# Shaping a minibinder for a Pseudobacteroides anti-sigma factor

How does a small helical protein grip a β-sheet surface where greasy side chains lie among arginines and lysines? Covering the nonpolar groups is favorable, but taking water from nearby charges and backbone groups has a cost. This is the problem posed by our target, a putative anti-sigma regulatory factor and serine/threonine protein kinase from Pseudobacteroides.

Target sequence: MKTKRFYNVKFASDIGNIRKVINEIICKLNNLYCVDEGFVYDTKVILNELIINAIKHGNNCISDKSVRVSASVINDQYLLFAIQDEGEGCSYNDTASSDYEPDSLNDCCSLLESGRGIVIVKCLCDRFKVNKRGNRVLVLKKIHS

Starting binder, 66 residues: MVENFSLEEAEAFGDAAYAFGPVIYELYRESMAKELGRDLSEDEARALFKEYVDAAYDVLDEKRAQ

Predicted structure:
């Protein structure tokens, strides 16, 4: 089985960094695979929500706290994203172990009404997990090309 | 089967296996069946996967000991 980390960057908790990081990841991904536009769009949404959460809710926009974003390909079939902040674990609740089933549109809409980007991420990815501390999130998404 | 993990590969695999073990096991099993050109019994697949996991964690443990 083949694993390849193609992105691993640490940057300051500044919202101005988000677009650059996402564009770098998408550029490298397009060099590796012919991915479709829907997959690219969903990946950008996932990354945007996770990085915003790390900056705002993890690090509380404290500029000397950093965010680490890594991206890997597993067996040419899955993207693995890892986003880590330096906070005390306020980025995510005890929803880390939930098996979310996105086949219920009403459930997704209800959670979106509570204004939680984590619901959007769970609807767009295949697997989602947060560590026990709550400051590192991992996402698995099947590559569509 | 000799596994040569770089540190970055071991870290990526370790994250995947820790968070998403059942999915990673099935991917490993499929990949190994293709590589060997035959199906794997469940016992063989589990034994090979354990060796693969142990190889990755040996790399991670060596970094921590240094």
């Amino acid at each position: 089985m083949k694993t390849k980390r193609f992105y691993n960057v640490k940057f300051a908790s500044d919202i101005g960094n988000i677009r650059k990081v996402i564009n770098e990841i998408i550029c490298k991904l397009n060099n590796l695979y012919c991915v479709d536009e829907g997959f690219v769009y969903d990946t950008k949404v996932i990354l945007n929500e996770l990085i915003i959460n790390a900056i705002k809710h993890g690090n509380n926009c404290i500029s000397d706290k950093s965010v680490r974003v890594s991206a890997s390909v597993i067996n040419d079939q899955y993207l693995l994203f890892a986003i880590q902040d330096e906070g005390e674990g306020c980025s995510y609740n005890d929803t880390a172990s939930s098996d979310y089933e996105p086949d219920s549109l009403n459930d997704c809409c209800s959670l979106l009404e509570s204004g939680r980007g984590i619901v959007i991420v769970k609807c767009l990815c295949d697997r989602f997990k947060v560590n026990k501390r709550g400051n590192r999130v991992l996402v698995l998404k099947k590559i569509h090309s | 089967m000799v596994e040569n993990f770089s540190l970055e590969e071991a870290e990526a695999f370790g994250d995947a296996a820790y968070a998403f073990g059942p999915v990673i096991y099935e991917l490993y099993r499929e990949s190994m069946a293709k590589e060997l050109g035959r199906d794997l019994s469940e016992d063989e697949a589990r034994a090979l996967f354990k060796e693969y996991v142990d190889a990755a964690y040996d790399v991670l443990d060596e970094k921590r000991a240094q």

All structures and effects on binding described here come from computation, not from measurement. Each trial mutates the running best and is compared with it. Target residues are labelled as such; all others belong to the binder.

## Trial 1: E8→V

Q: E8, in helix 1, only grazes target R5. What does valine do here?

A: Predicted affinity rises, and the mutation is kept. V8 forms a backbone-to-backbone hydrogen bond with target R5, and E9 gains a backbone hydrogen bond to target T3. The benefit may lie in how the main chain settles against the strand.

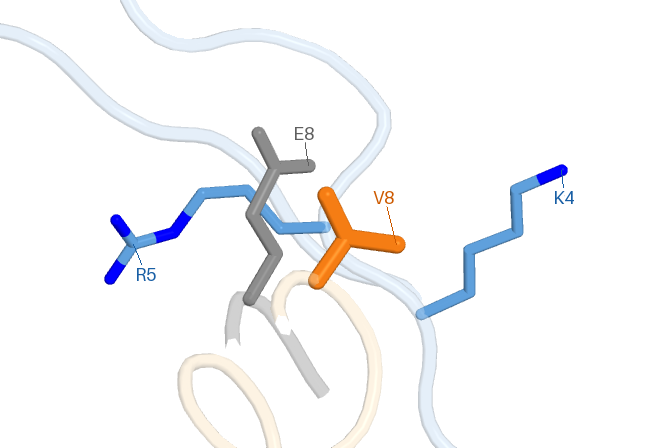
E8→V beside target K4 and R5, with the old side chain gray, the new one orange and target residues blue. Here and below, any dashes link polar atoms that lie close in one sampled model; the text counts only contacts that most of the models share.

## Trial 2: E11→V + A19→K

Q: In helix 1, E11 forms a salt bridge with target R5, and A19 rests against target K129 and L138. How do valine and lysine compare?

A: Predicted affinity falls sharply, and the pair is dropped. The binder cannot be placed reliably. Removing an acid and adding a positive charge could each suit this basic surface poorly.

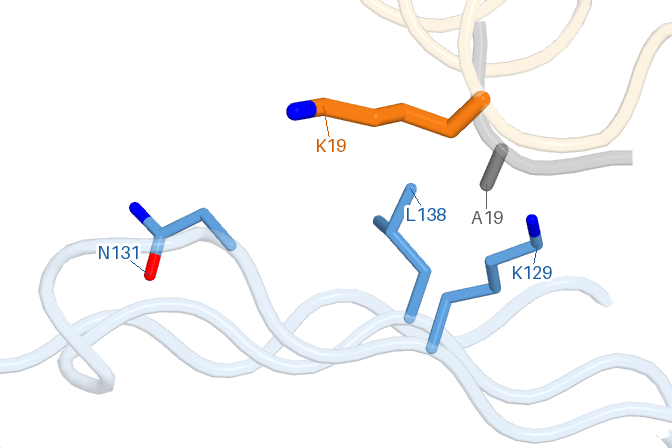
A19→K with target K129, N131 and L138.

## Trial 3: P22→D

Q: P22, in helix 2, makes no lasting contact with the target. Does aspartate change anything?

A: It is predicted to be helpful and joins the running best. D22 forms a salt bridge with target R127, the likely source of the gain.

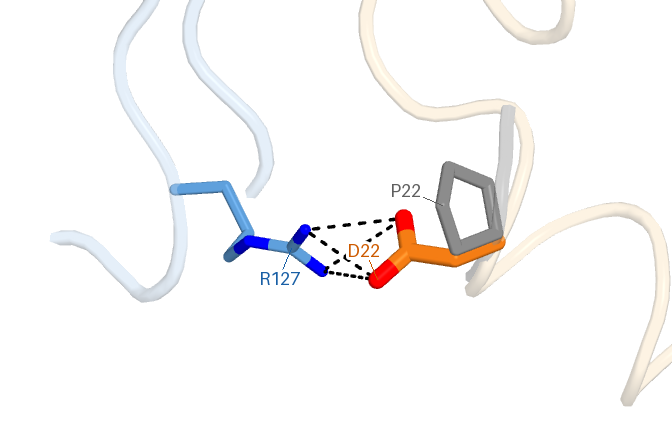
P22→D with target R127.

## Trial 4: F5→M + V8→E

Q: Loop residue F5 has no stable target partner, while V8 bonds to the backbone of target R5. What follows from methionine and a return to glutamate?

A: Predicted affinity is lower, so neither is kept. M5 finds no partner, and E8 only brushes target R5. Losing the backbone bond is a plausible cause, mirroring trial 1.

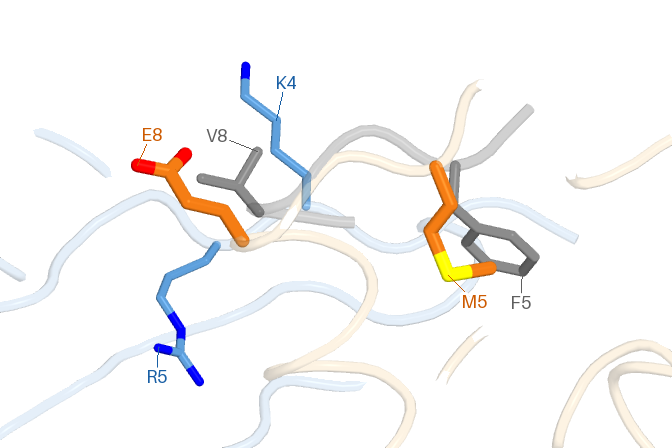
F5→M + V8→E with target K4 and R5.

## Trial 5: L27→F + Y52→H

Q: L27 in helix 2 leans on target Y78, and Y52 in helix 3 hydrogen-bonds to the backbone of target M1. How do phenylalanine and histidine fare?

A: The pair is predicted to be harmful and is discarded. F27 reaches target M1, N75, Q77 and Y78, but H52 loses the hydrogen bond and Y28 leaves target M1. These losses may outweigh the ring's wider reach.

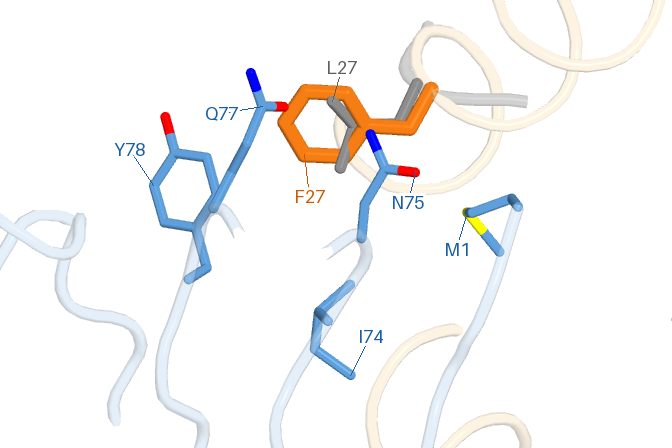
L27→F with target M1, I74, N75, Q77 and Y78.

## Trial 6: F20→W + D22→G

Q: Loop residue F20 nestles among target L80, R127 to K129 and L138 to L140, while D22 pairs with target R127. What happens with tryptophan and glycine?

A: Predicted affinity is far lower, and the running best stands. W20 touches the same residues, but the salt bridge disappears and V23 loses target L140. The lost charge, glycine's flexibility and the bulkier ring could all contribute.

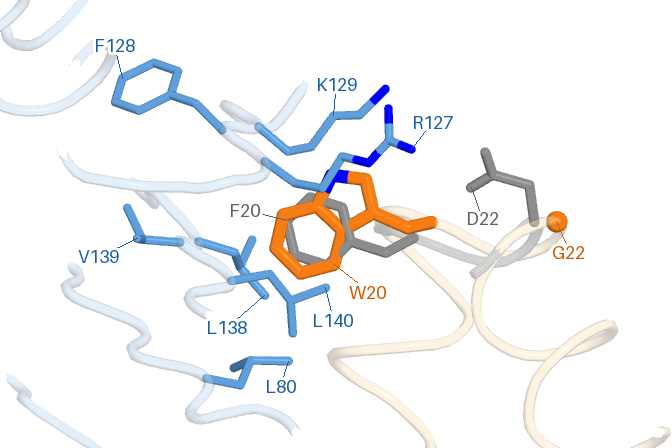
F20→W + D22→G with target L80, R127 to K129 and L138 to L140.

## Trial 7: E9→D

Q: E9, in helix 1, lies against target T3 and makes a backbone hydrogen bond to it. Does a shorter acid matter?

A: Predicted affinity is about the same, so E9 stays. D9 contacts target T3 and K4 and hydrogen-bonds to the backbone of target R5, while V8 loses its own bond there. The exchange seems to cancel out.

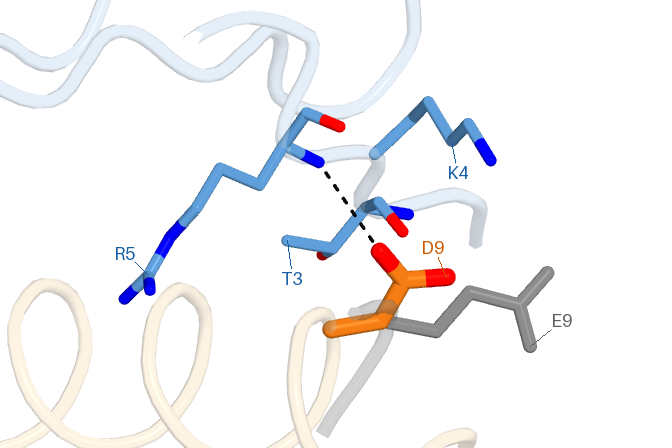
E9→D with target T3, K4 and R5.

## Trial 8: V8→E + E9→D

Q: V8 and E9 make backbone bonds with target R5 and T3, respectively. What if glutamate and aspartate arrive together?

A: Predicted affinity rises, and both are carried forward. D9 again bonds to the backbone of target R5, while E8 forms a salt bridge with that arginine and a hydrogen bond to target N8. Set beside trials 1 and 7, this suggests that glutamate pays off at position 8 when D9 holds the strand.

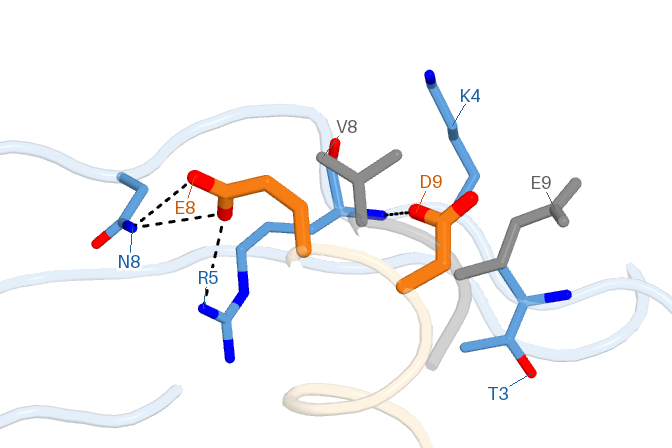
V8→E + E9→D with target T3, K4, R5 and N8.

## Trial 9: E8→D + D9→E

Q: E8 engages target R5 and N8, and D9 engages target T3 to R5. Can the acids trade places?

A: Predicted affinity falls, and the swap is rejected. D8 keeps the salt bridge but misses target N8, and E9 merely skims target T3. Charge is unchanged, so side-chain length probably matters.

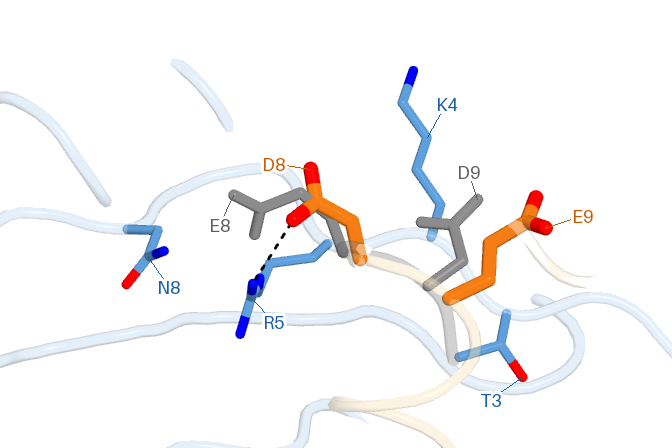
E8→D + D9→E with target T3, K4, R5 and N8.

## Trial 10: E8→V + F20→Y

Q: E8 bonds to target R5 and N8, and F20 covers the patch around target L80 and L138. What do valine and tyrosine bring?

A: They are predicted to be very harmful and are not kept. No dependable bound arrangement emerges. Valine beside D9 is tolerated in trial 7, so suspicion falls mainly on putting tyrosine's hydroxyl into a nonpolar patch.

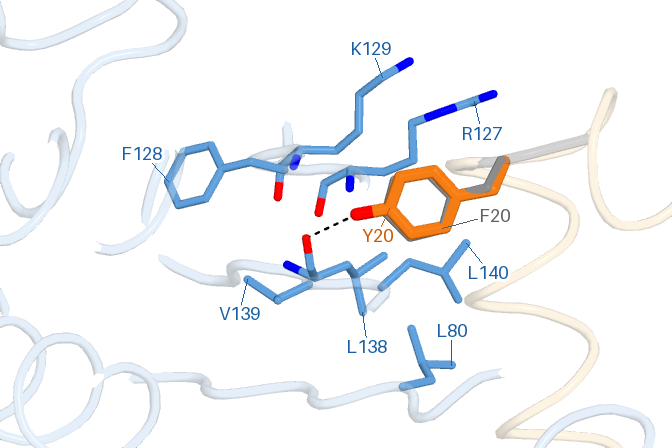
F20→Y with target L80, R127 to K129 and L138 to L140.

## Trial 11: Y28→F

Q: Y28, in helix 2, sits against target M1. What does removing its hydroxyl do?

A: The mutation is predicted to be harmless, but offers no clear gain, so Y28 remains. F28 still touches target M1, suggesting that the ring provides the contact.

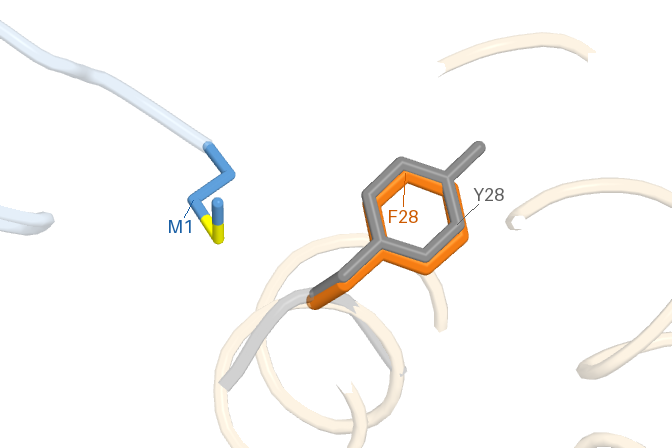
Y28→F with target M1.

## Trial 12: F5→M + Y18→D

Q: F5 has no lasting target contact, and Y18 in helix 1 just brushes target K129. How do methionine and aspartate perform?

A: Predicted affinity is higher, and both enter the running best. Their own contacts are unchanged and do not explain the gain, though I24 now meets target M1. Extra negative charge may suit the basic surface, but neither mutation is tested alone.

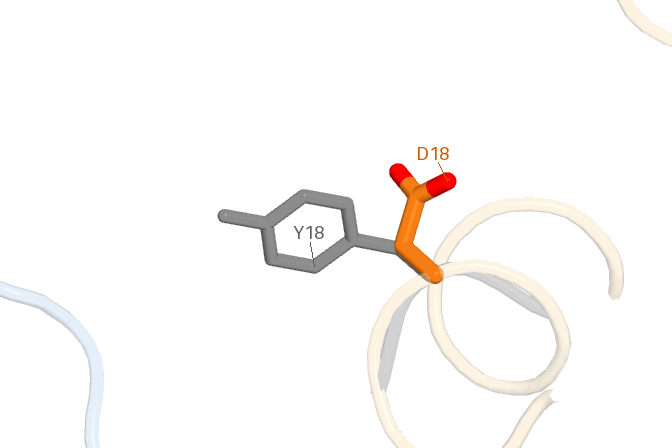
Y18→D, with no target residue near enough to draw.

## Trial 13: D9→E + Y28→R

Q: D9 bonds to the backbone of target R5, and Y28 contacts target M1. What is the effect of glutamate and arginine?

A: Predicted affinity falls steeply, and both are dropped. E9 touches only target T3, and R28 scarcely reaches target M1. E8 trades its salt bridge and its bond to target N8 for a backbone bond with target R5. Both the polar network and the nonpolar packing appear to suffer.

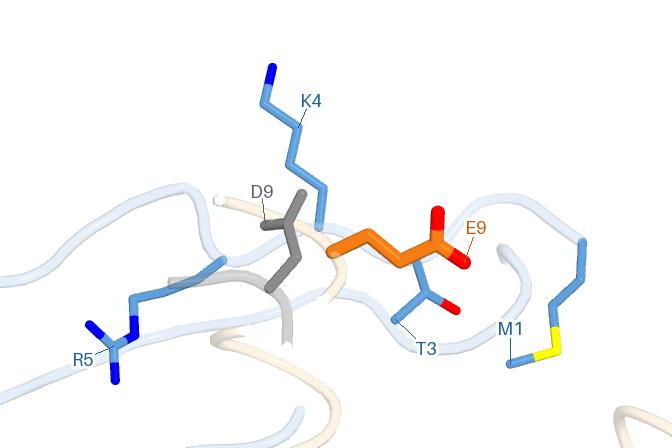
D9→E with target M1, T3, K4 and R5.

## Trial 14: E35→Q

Q: E35, in helix 2, has no regular target partner. Does neutralizing it matter?

A: Predicted affinity holds level, and E35 stays. Q35 also lacks a partner, which probably explains the indifference.

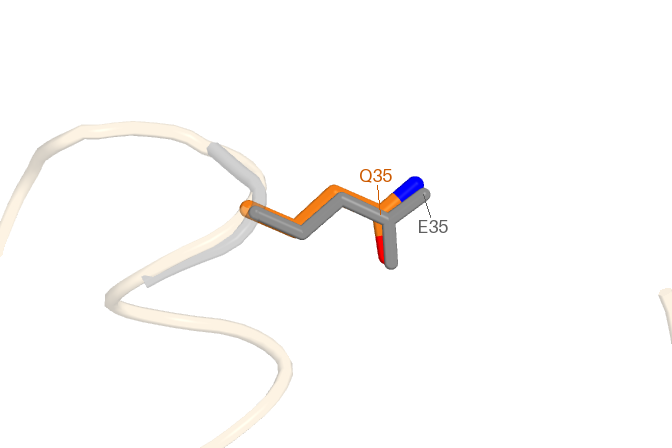
E35→Q, with no target residue near enough to draw.

## Trial 15: E51→Q

Q: E51, in helix 3, makes no persistent target contact. What does glutamine do there?

A: Predicted affinity is essentially unchanged, so E51 is retained. Q51 likewise stays out of the interface.

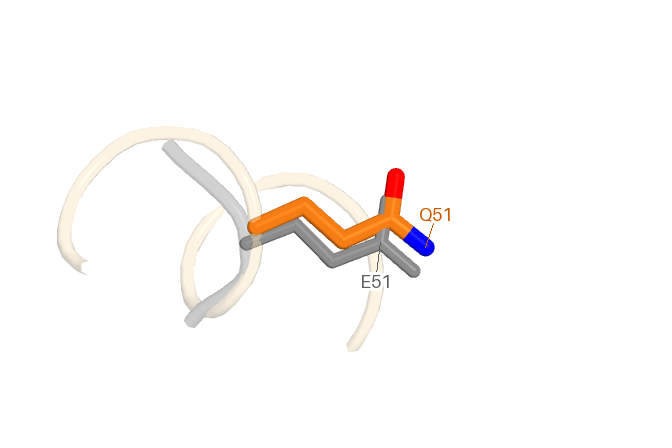
E51→Q, with no target residue close enough to show.

## Trial 16: F13→K + Y52→M

Q: F13 in helix 1 presses against target M1 and T3, and Y52 bonds to the backbone of target M1. How do lysine and methionine compare?

A: Predicted affinity is much lower, and the pair is rejected. The binder's placement becomes uncertain. Replacing a ring with a charge and removing a hydroxyl may together undo the hold on target M1.

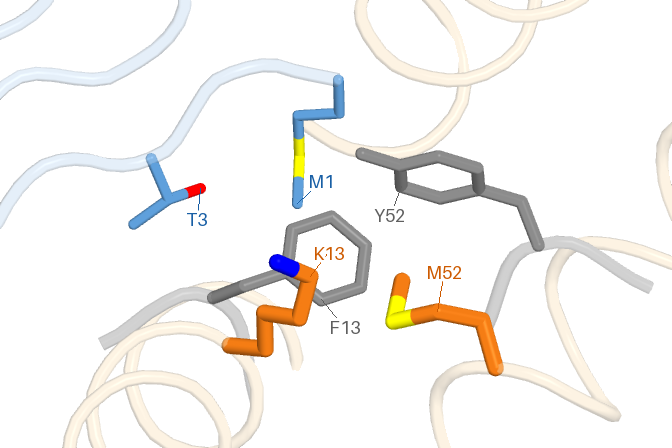
F13→K + Y52→M with target M1 and T3.

## Trial 17: S31→T

Q: S31, in helix 2, touches target M1 and hydrogen-bonds to its backbone. What does threonine's extra methyl do?

A: Predicted affinity hardly moves, and S31 stays. T31 hydrogen-bonds to target N75 instead, apparently an even trade.

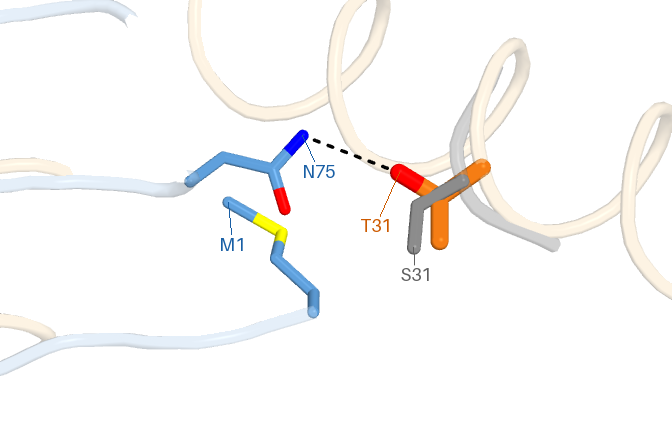
S31→T with target M1 and N75.

## The final design

The overall best comes from trial 12 and carries F5→M + E9→D + Y18→D + P22→D, with position 8 back at glutamate. Its predicted affinity is far higher than the starting binder's, and its interface is modelled with confidence.

Final sequence: MVENMSLEDAEAFGDAADAFGDVIYELYRESMAKELGRDLSEDEARALFKEYVDAAYDVLDEKRAQ

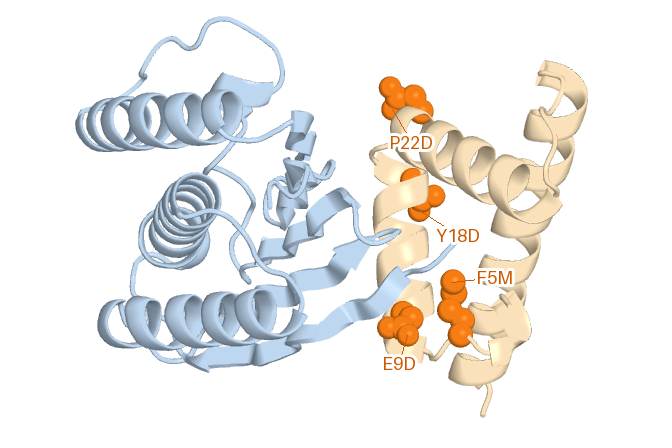
The final complex, with the target pale blue, the binder pale orange and side chains that differ from the start as orange spheres.

## What this target wants

The predictions favor a nonpolar center flanked by acids. Phenylalanine at position 20 covers the patch around target L80, L138 and L140, supported by A19, V23 and L27. E8, E11 and D15 pair with target R5, D15 also with target R136, and D22 with target R127. Length counts too: the favored combination is glutamate at 8 with aspartate at 9, which bonds to the target's backbone.

Around target M1, the predictions favor aromatic rings at 13 and 28 and a hydrogen-bonding tyrosine at 52. Position 28 tolerates phenylalanine, 31 threonine, and 35 and 51 glutamine.

They argue against swapping the acids at 8 and 9, removing those at 11 or 22, placing positive charges at 13, 19 or 28, enlarging or hydroxylating F20, and replacing Y52. These warnings all come from paired mutations, so the blame for any single change remains an inference.